Shikimate kinase from Bacteroidota poses a problem of mixed chemistry. The site on this enzyme brings together a glycine-rich loop, hydrophobic patches and closely spaced acidic and basic side chains, so a binder has to cover greasy surface while accommodating charges of both signs. The binder here is a 64-residue miniprotein that lays two helices against the site.

Target sequence: MKTEKNIVYIVGFMGSGKSTAGKKLASSMSWSFIDLDRRIEEVARKTIPRIFSEDGEEHFRKTESEVLKSLTDNNSTIISTGGGTPCHGDNMDYMNETGITVYLKLTPEQLVKRLLNSSGERPLIKDIPDEKLPEFIEKKLALREKYYNKAEIIVDGLSLNIELLRSIIYSKSASR

Starting binder sequence: SVEEKLDKLFESQEKIKDLLEFELSNVPPGSEEAQIINEEMEKSMKRFVKKLNELLEEEEKEKQ

Modelled complex:
């Protein structure tokens, strides 16, 4: 029996717009949308910052993996993941085995611009030096990209075309 | 170690940013709710950059 779960996972660094892109993609495909971090908070019945402070990161990562794997009963669903989700345990392999993974790729420079300009408002950051942020982001992205680059689909996160991405996803699903 | 503190700081900030972006996606653009979420994102990022700089300077002192 050919059983194929229609699940798409969105992966990428913080600031890449995973939830926004995922919601737009789900709407375009008439699919459901799940934000993994929100689902983790629902299951844990507390916020993720509290999980970290009260239970620790190791516990969070176990909960994250368990919640991620509990989503296998969903079909025709876009799941946005946390920036660290692919980088822990066997999560990236799991997502590639159970669905199609999409990496929203941005350069370190593009990520820094998005992180510092998320509101598009006043330059409050002028009062706080930020010259070390680009190098820090570059280092973190370099460590994480070995996981993100395992995604089946890698797209430009800056100029994302939802309709094109949808077509690519349908093509991958049809090829089985 | 300072590197462990840096990792924890980054992971915590990443989760805050991801969740606030999700919340922003659930409200009308330009709404009062969107303004509040954007202000919180800005405040969160300022705290992160400030703490990041403090830890990176601490790391440099320990290496000297």
């Amino acid at each position: 029996m050919k059983t194929e779960k229609n699940i798409v996972y969105i992966v990428g660094f913080m600031g890449s717009g995973k939830s926004t892109a995922g919601k737009k993609l789900a709407s375009s495909m008439s699919w459901s949308f799940i934000d993994l971090d929100r689902r983790i908070e629902e299951v844990a019945r507390k916020t993720i910052p509290r999980i970290f402070s009260e239970d620790g990161e190791e516990h969070f990562r176990k909960t994250e993996s368990e919640v991620l794997k509990s989503l296998t009963d969903n079909n025709s669903t876009i799941i946005s993941t946390g920036g660290g989700t692919p980088c822990h345990g066997d999560n990236m392999d799991y997502m590639n085995e159970t669905g199609i993974t999409v990496y929203l790729k941005l350069t370190p420079e593009q990520l820094v611009k998005r992180l510092l300009n998320s509101s598009g408002e006043r330059p409050l950051i002028k009062d706080i030096p930020d010259e070390k942020l680009p190098e820090f982001i570059e280092k973190k992205l370099a460590l994480r990209e070995k996981y993100y680059n395992k995604a089946e689909i890698i797209v430009d996160g800056l100029s994302l075309n939802i309709e094109l991405l949808r077509s690519i996803i349908y093509s991958k699903s049809a090829s089985r | 170690s300072v590197e462990e503190k840096l990792d924890k700081l980054f992971e915590s900030q990443e989760k805050i940013k991801d969740l606030l972006e999700f919340e922003l996606s659930n409200v009308p653009p330009g709404s009062e709710e969107a303004q509040i979420i954007n202000e919180e994102m800005e405040k969160s990022m300022k705290r992160f950059v400030k703490k990041l700089n403090e830890l990176l300077e601490e790391e440099e002192k320990e290496k000297q």

Every structure and outcome described here is a computational prediction, not a measurement. Each mutant is built on the working design, meaning the best so far, and is compared with it.

## Mutant 1: F10E and K46E

Binder Phe10, on the first helix, nestles among target Phe13, Met14, Phe136, Lys140 and Arg144. Binder Lys46, on the second, lies against target Leu124 and Ile128. Changing both to glutamate is computed to be strongly unfavorable, and the starting design stays.

The model finds no reliable placement for this mutant. Putting a carboxylate in the largely hydrophobic site of Phe10 is a plausible cause, though the two mutations cannot be separated.

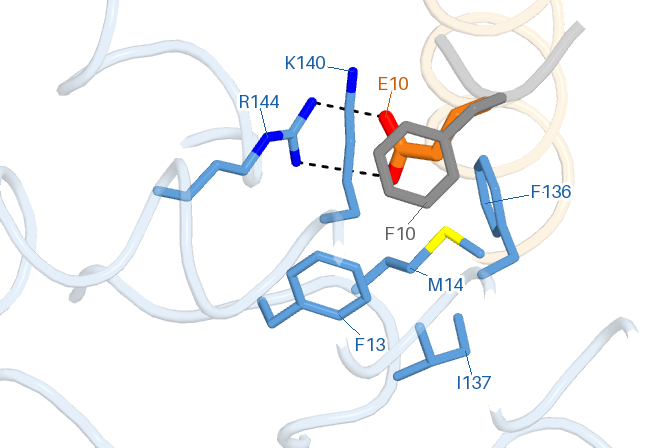
F10E beside target Phe13, Met14, Phe136, Lys140 and Arg144, with the old side chain gray, the new one orange and the target's residues blue. Each close-up shows one of several predicted models, with close polar atoms joined by dashes; the description keeps to bonds found in a majority of the models.

## Mutant 2: E11Y and V49Y

Binder Glu11 forms salt bridges with target Arg61 and Arg144, touches Phe52 and sits near the like charge of target Glu57. Binder Val49 rests against target Asp130. With tyrosine at both positions, the mutant is far less likely to bind, by the model, and is dropped.

Its position on the target is too uncertain to read contacts from. Either bulky ring might crowd the interface, and the salt bridges of Glu11 are necessarily given up.

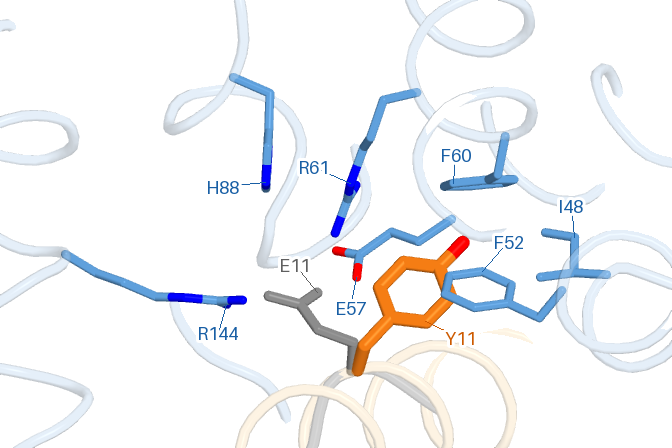
E11Y, overlaid on the working design's pose, near target Phe52, Glu57, Arg61 and Arg144.

## Mutant 3: F22Y

Binder Phe22, late in the first helix, contacts target Ser19, Phe33, Asp35 and Arg38. Adding a hydroxyl to its ring is heavily disfavored by the calculation, so phenylalanine remains.

No trustworthy complex emerges, and the contacts offer no explanation for so large an effect from so small a change.

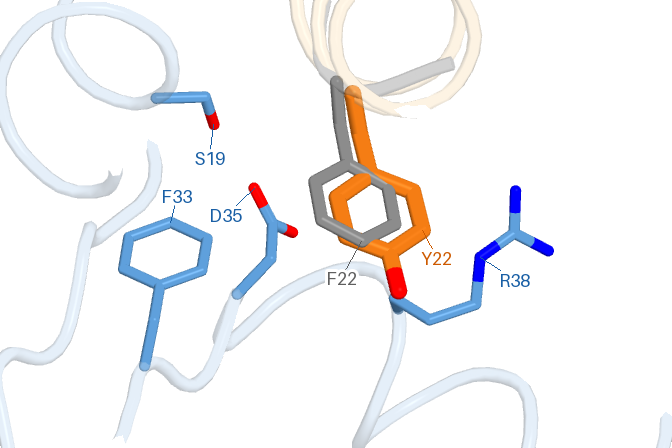
F22Y, overlaid on the working design's pose, among target Ser19, Phe33, Asp35 and Arg38.

## Mutant 4: S25V and E57D

Binder Ser25 hydrogen-bonds through its backbone to target Lys23, while binder Glu57 forms a salt bridge with target Lys132. The pair of mutations is predicted to be helpful, and this mutant becomes the working design.

Val25 fits against target Ser19, Thr20 and Lys23, and the shorter Asp57 keeps the salt bridge. Binder Lys46 also picks up a contact with target Ile125. Valine's branched side chain may cover surface that serine leaves open, but the gain belongs to the pair.

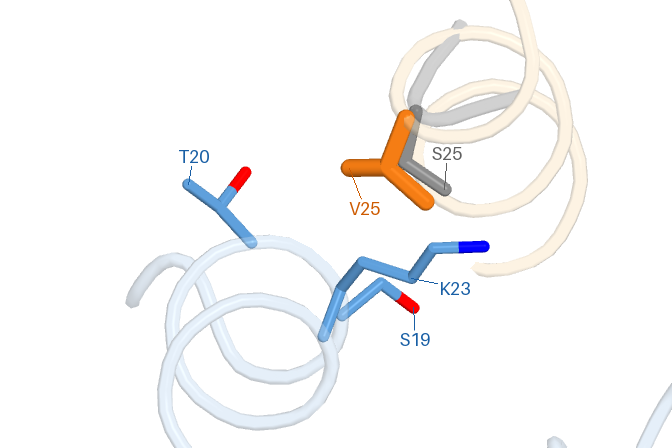
S25V next to target Ser19, Thr20 and Lys23.

## Mutant 5: F48Y

Binder Phe48, on the second helix, only grazes target Leu133 and Phe136. Tyrosine here is expected to hurt, and it is not kept.

The new ring makes the same glancing contacts, while binder Val49 loses touch with target Asp130. A hydroxyl may be poorly accommodated in these nonpolar surroundings, nudging the helix out of place.

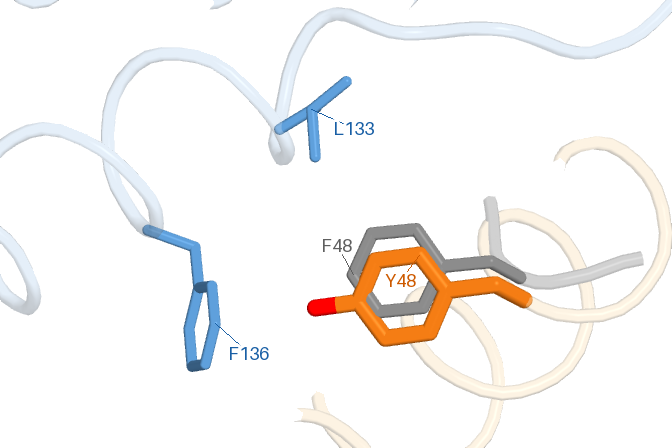
F48Y near target Leu133 and Phe136.

## Mutant 6: F10V and K50D

Binder Phe10 occupies the site lined by target Phe13, Met14 and Phe136, and binder Lys50 leans on target Ile128. The calculation strongly disfavors replacing them with valine and aspartate, and the working design stands.

The mutant cannot be placed with any certainty. Both new side chains are shorter and probably cover less hydrophobic surface, but this mutant alone cannot apportion the damage.

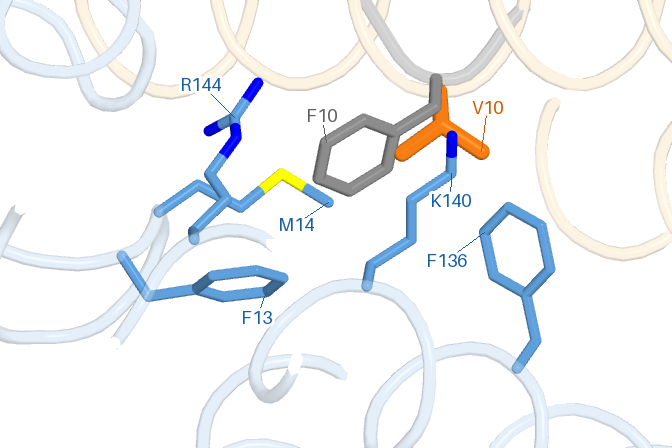
F10V, overlaid on the working design's pose, among target Phe13, Met14, Phe136, Lys140 and Arg144.

## Mutant 7: F22N

In the working design, the ring of binder Phe22 lies against target Phe33, Asp35 and Arg38. Asparagine is predicted to be very harmful and is discarded.

The model settles on no dependable binding mode. A small polar amide presumably cannot replace the broad face that a ring offers to the target's phenylalanine and arginine.

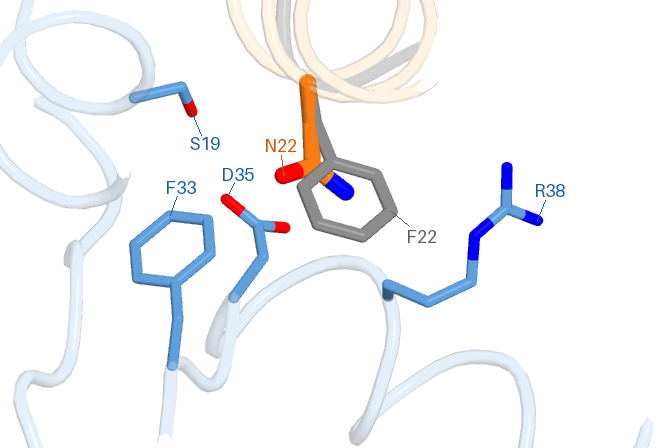
F22N, overlaid on the working design's pose, near target Ser19, Phe33, Asp35 and Arg38.

## Mutant 8: K17W

Binder Lys17, midway along the first helix, touches only target Met14. The mutation to tryptophan is computed to be favorable and is carried forward into the working design.

Trp17 keeps the contact with Met14 and extends to target Gly15, Leu115 and Ser118, spanning the gap between the glycine-rich loop and a nearby helix. A rigid, flat indole probably covers this uncharged patch better than a flexible, charged lysine.

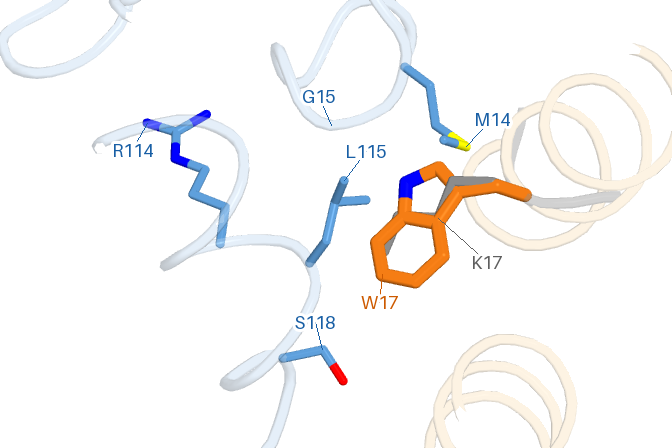
K17W among target Met14, Gly15, Arg114, Leu115 and Ser118.

## Mutant 9: E21R and E42K

Binder Glu21 sits against target Gly17 and Ser19 and hydrogen-bonds to Thr20. Binder Glu42 has no consistent partner on the target. Reversing both charges is expected to hurt badly, and neither change is retained.

Arg21 still bonds to target Thr20 but leaves Gly17 and Ser19, while Lys42 reaches target Leu124. Elsewhere, binder Asp18 loses its hydrogen bond to the backbone of target Gly83, and binder Phe48 and Val49 part from target Phe136 and Asp130. Glycine-rich loops of this kind typically hold phosphate, so an acid may suit position 21 better, although Lys42 could also be responsible.

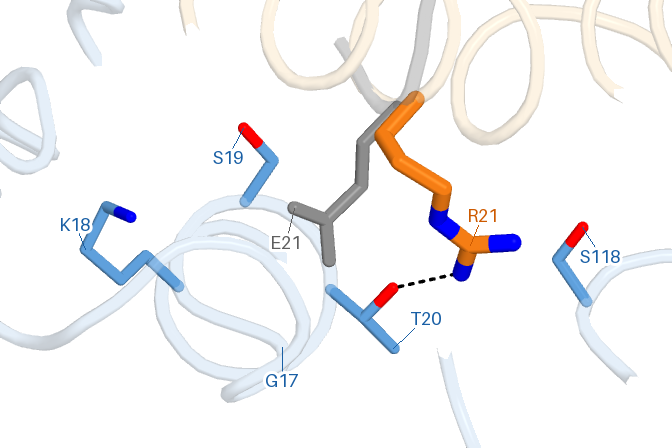
E21R beside target Gly17, Lys18, Ser19 and Thr20.

## Mutant 10: F22Y

Binder Phe22, still against target Phe33, Asp35 and Arg38, again becomes tyrosine, now in a design carrying Val25, Asp57 and Trp17. This time the mutation is predicted to be harmless, though it brings no gain and Phe22 stays.

Tyr22 keeps the same partners, so the site can evidently accommodate the hydroxyl. The contrast with mutant 3 may reflect a better-anchored binder or variability in the prediction; the contacts do not settle which.

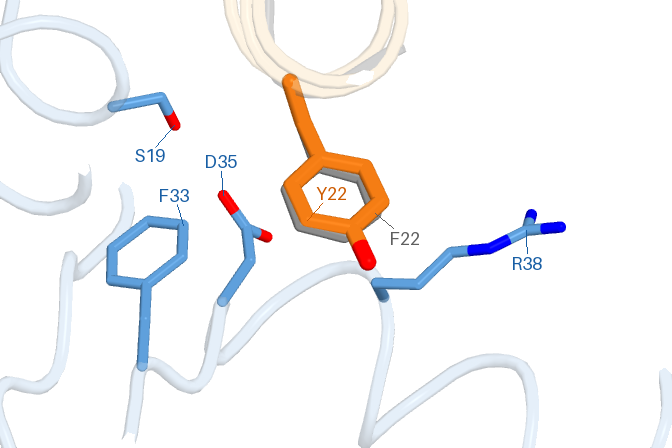
F22Y against target Ser19, Phe33, Asp35 and Arg38.

## Mutant 11: E21P and D57E

Binder Glu21 contacts target Gly17, Ser19 and Thr20, and binder Asp57 pairs with target Lys132. With proline at the former position and glutamate restored at the latter, the model finds binding much less likely. The working design is unchanged.

No credible complex is obtained. Proline is the likelier culprit, since it lacks the backbone NH that a helix needs, whereas glutamate at 57 already bridges to Lys132 in the starting design. Neither is tested alone, however.

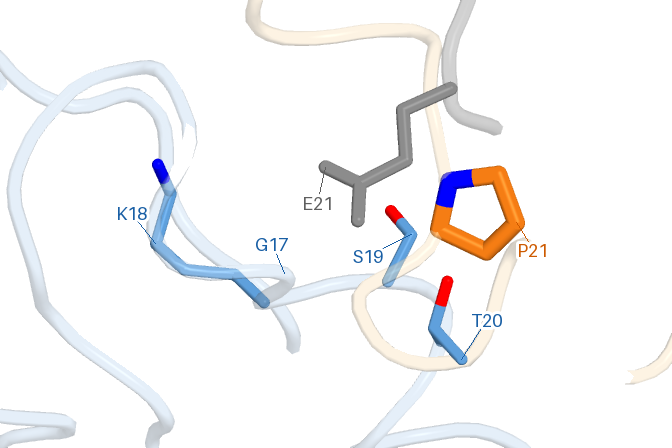
E21P, overlaid on the working design's pose, beside target Gly17, Lys18, Ser19 and Thr20.

## Mutant 12: V25A and L52K

Binder Val25 touches target Ser19, Thr20 and Lys23, with a backbone hydrogen bond to the last. Binder Leu52 rests on target Leu133 and Phe136. This double mutant is disfavored by the calculation and set aside.

Ala25 reaches only Ser19, and Lys52 brings a charge to leucine's hydrophobic partners. Binder Glu21 trades its contacts with target Ser19 and Thr20 for a hydrogen bond to the Gly17 backbone, and binder Asn53 loses its bond to the backbone of target Pro129. Both mutations plausibly weaken nonpolar packing.

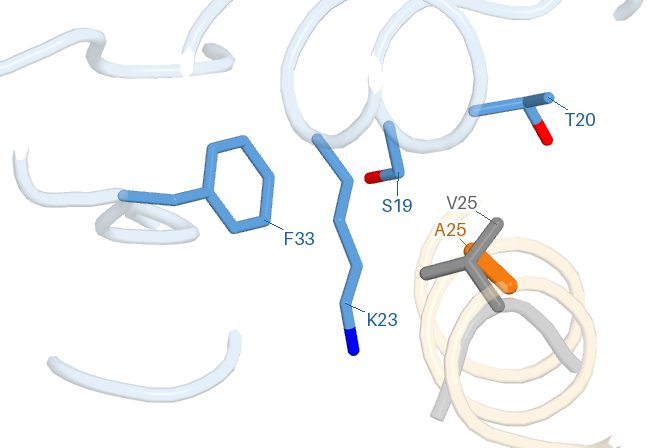
V25A near target Ser19, Thr20, Lys23 and Phe33.

## Mutant 13: D18N

Binder Asp18 forms a salt bridge with target Lys18 and a hydrogen bond to the Gly83 backbone, but lies close to the negative charge of target Asp37. Asparagine is computed to be roughly neutral, so aspartate remains.

Asn18 gives up both attractions and hydrogen-bonds to Asp37 instead, while binder Glu21 loses its bond to target Thr20. Relief from repulsion seems to offset the losses.

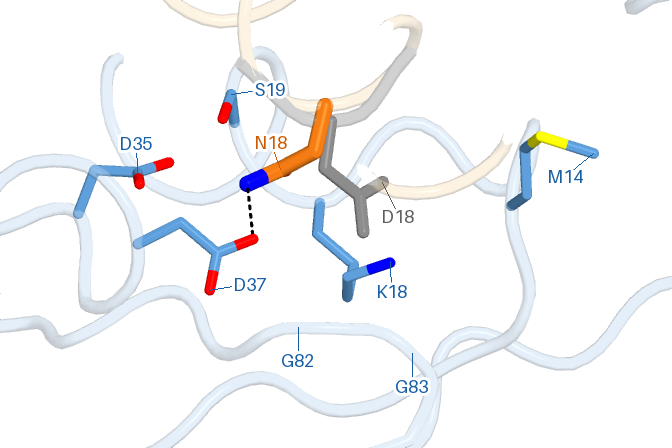
D18N among target Lys18, Asp35, Asp37, Gly82 and Gly83.

## Mutant 14: F22K and E42Y

Binder Phe22 covers target Phe33, Asp35 and Arg38, whereas binder Glu42 makes no lasting contact. Together, lysine and tyrosine are predicted to be harmful, and both are left behind.

Lys22 forms salt bridges with target Asp35 and Asp37, Tyr42 touches target Ile125, and binder Lys46 pairs with target Asp127. But position 22 no longer meets Phe33 or Arg38, binder Asp18 loses its bonds to target Lys18 and Gly83, and binder Leu19 leaves target Asp37. The new ion pairs apparently do not repay these losses, whichever mutation is chiefly responsible.

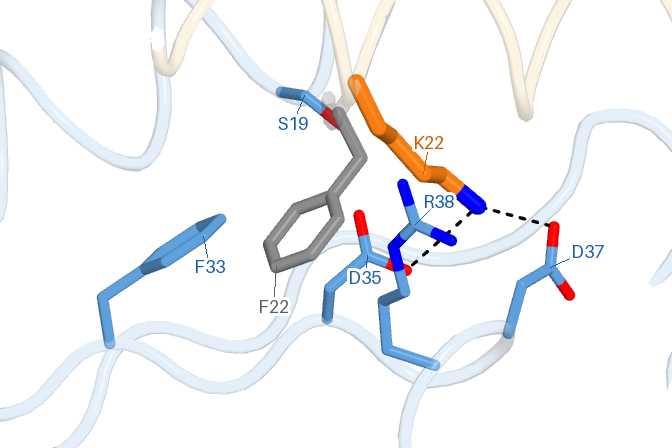
F22K near target Phe33, Asp35, Asp37 and Arg38.

## Mutant 15: E11Q

Binder Glu11 bridges to target Arg61 and Arg144 while sitting close to target Glu57. Glutamine is expected neither to help nor to hurt, and the working design keeps glutamate.

Gln11 hydrogen-bonds to target Glu57 and Arg61, although binder Asp7 now lies near that same glutamate. An amide both donates and accepts hydrogen bonds, which probably lets it stand in for an acid between opposite charges.

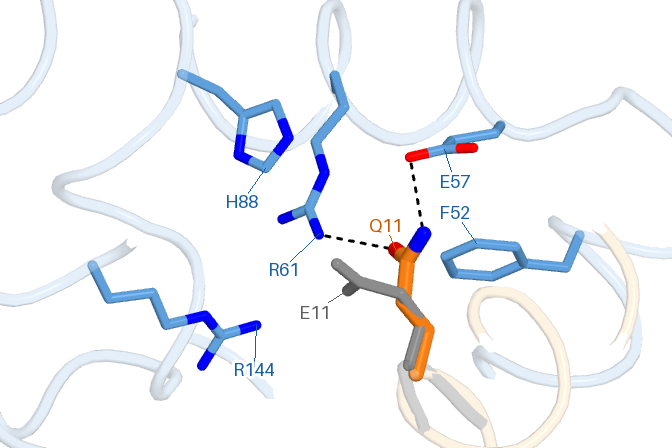
E11Q among target Phe52, Glu57, Arg61, His88 and Arg144.

## Mutant 16: L6Y and N53E

Binder Leu6 touches target Phe136, and binder Asn53 hydrogen-bonds to the backbone of target Pro129. The combination of tyrosine and glutamate is computed to be highly unfavorable and is not adopted.

Tyr6 still meets Phe136, but Glu53 merely rests against Pro129. Binder Lys46 and Val49 also lose contact with target Ile128 and Asp130. A carboxylate cannot donate a hydrogen bond to a backbone carbonyl, which may loosen the second helix, though the bulkier Tyr6 could contribute.

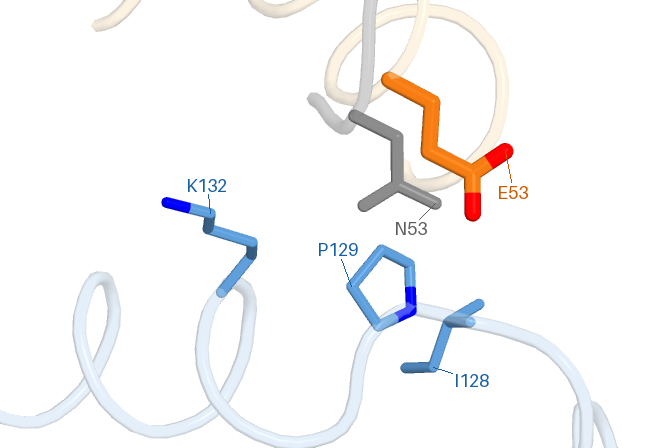
N53E beside target Ile128, Pro129 and Lys132.

## Mutant 17: F10V

Binder Phe10, surrounded by target Phe13, Met14, Phe136, Lys140 and Arg144, now becomes valine with no accompanying mutation. The mutant is far less likely to bind, by the model, so Phe10 stays.

Val10 reaches only Phe136. Binder Glu14 gains a hydrogen bond to the backbone of target Met14, and binder Phe48 shifts from target Phe136 to Met14, while binder Leu19 and Val49 lose target Glu41 and Asp130. Valine seems too small to fill the site. Losing the ring is costly by itself, which fits mutants 1 and 6.

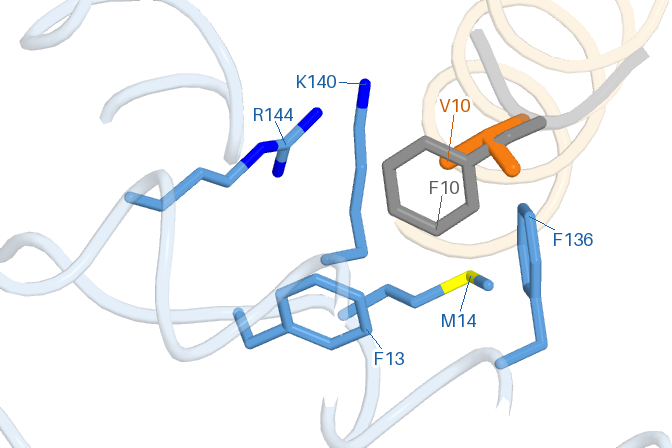
F10V among target Phe13, Met14, Phe136, Lys140 and Arg144.

## Mutant 18: W17Y

Binder Trp17 spans target Met14, Gly15, Leu115 and Ser118. The calculation neither favors nor disfavors tyrosine here, and tryptophan is retained.

Tyr17 keeps all these partners except Ser118, and binder Lys46 gains a salt bridge with target Asp127. This suggests that an aromatic face over Met14, Gly15 and Leu115 matters more than the particular ring.

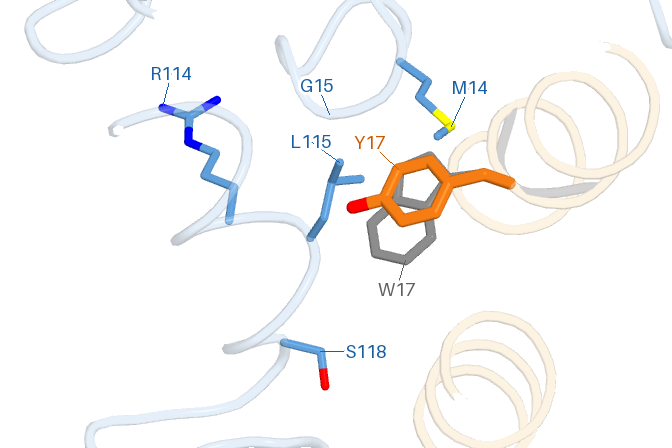
W17Y among target Met14, Gly15, Arg114, Leu115 and Ser118.

## Mutant 19: F22Y and N38E

Binder Phe22 contacts target Phe33, Asp35 and Arg38, and binder Asn38, on the second helix, touches target Ser119. The pair is predicted to be harmless but no improvement, leaving the working design as it is.

Tyr22 again preserves the ring's contacts, while Glu38 only brushes target Ser118. Since F22Y alone is neutral in this background, the contact with Ser119 probably contributes little.

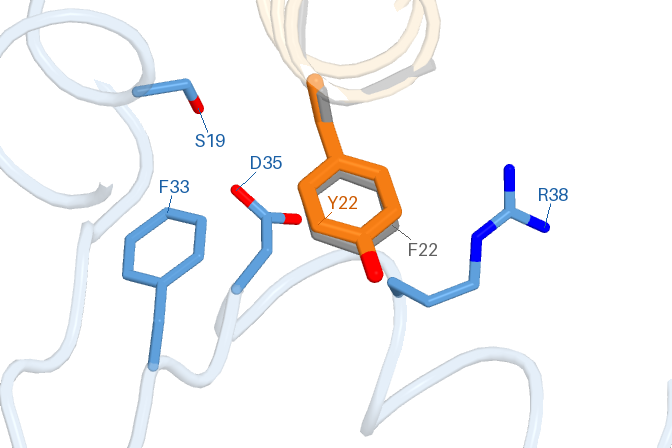
F22Y beside target Ser19, Phe33, Asp35 and Arg38.

## The final design

The best design overall is mutant 8, which carries K17W, S25V and E57D. By the model, it is far more likely to bind than the starting design, and its interface is predicted with confidence.

Final binder sequence: SVEEKLDKLFESQEKIWDLLEFELVNVPPGSEEAQIINEEMEKSMKRFVKKLNELLDEEEKEKQ

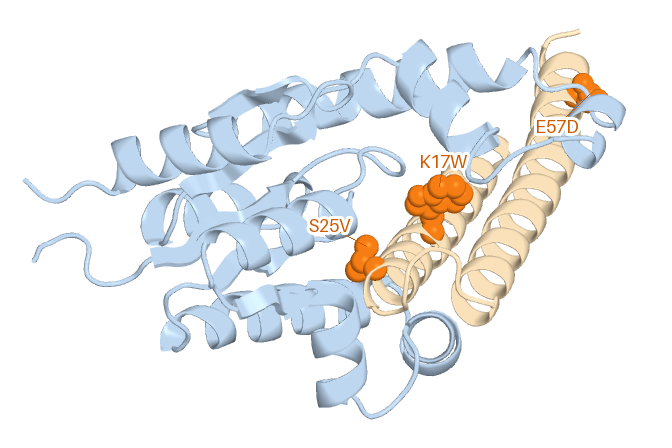
The whole final complex, with the target pale blue, the binder pale orange and the side chains that differ from the start as orange spheres.

## What the predictions favor for this target

The predictions favor a first helix anchored by aromatic rings. Binder position 10 prefers phenylalanine to valine against target Phe13, Met14 and Phe136. Position 17 suits tryptophan or tyrosine over target Met14, Gly15 and Leu115. Position 22 prefers a ring against target Phe33 and Arg38, with phenylalanine the safer choice because tyrosine is tolerated only in the improved design.

Among the target's mixed charges, binder positions 11 and 18 each accept an acid or its amide. Evidence from paired mutations, which is less certain, supports binder Glu21 beside the glycine-rich loop, Val25 against target Thr20 and Lys23, Leu52 on target Leu133 and Phe136, Asn53 at the backbone of target Pro129, and Asp57 opposite target Lys132.

The calculations argue against shrinking the rings at binder positions 10 and 22 or adding a hydroxyl at 48. More tentatively, they discourage charges at 10, 22 and 52, arginine or proline at 21, and new salt bridges gained at the expense of existing packing.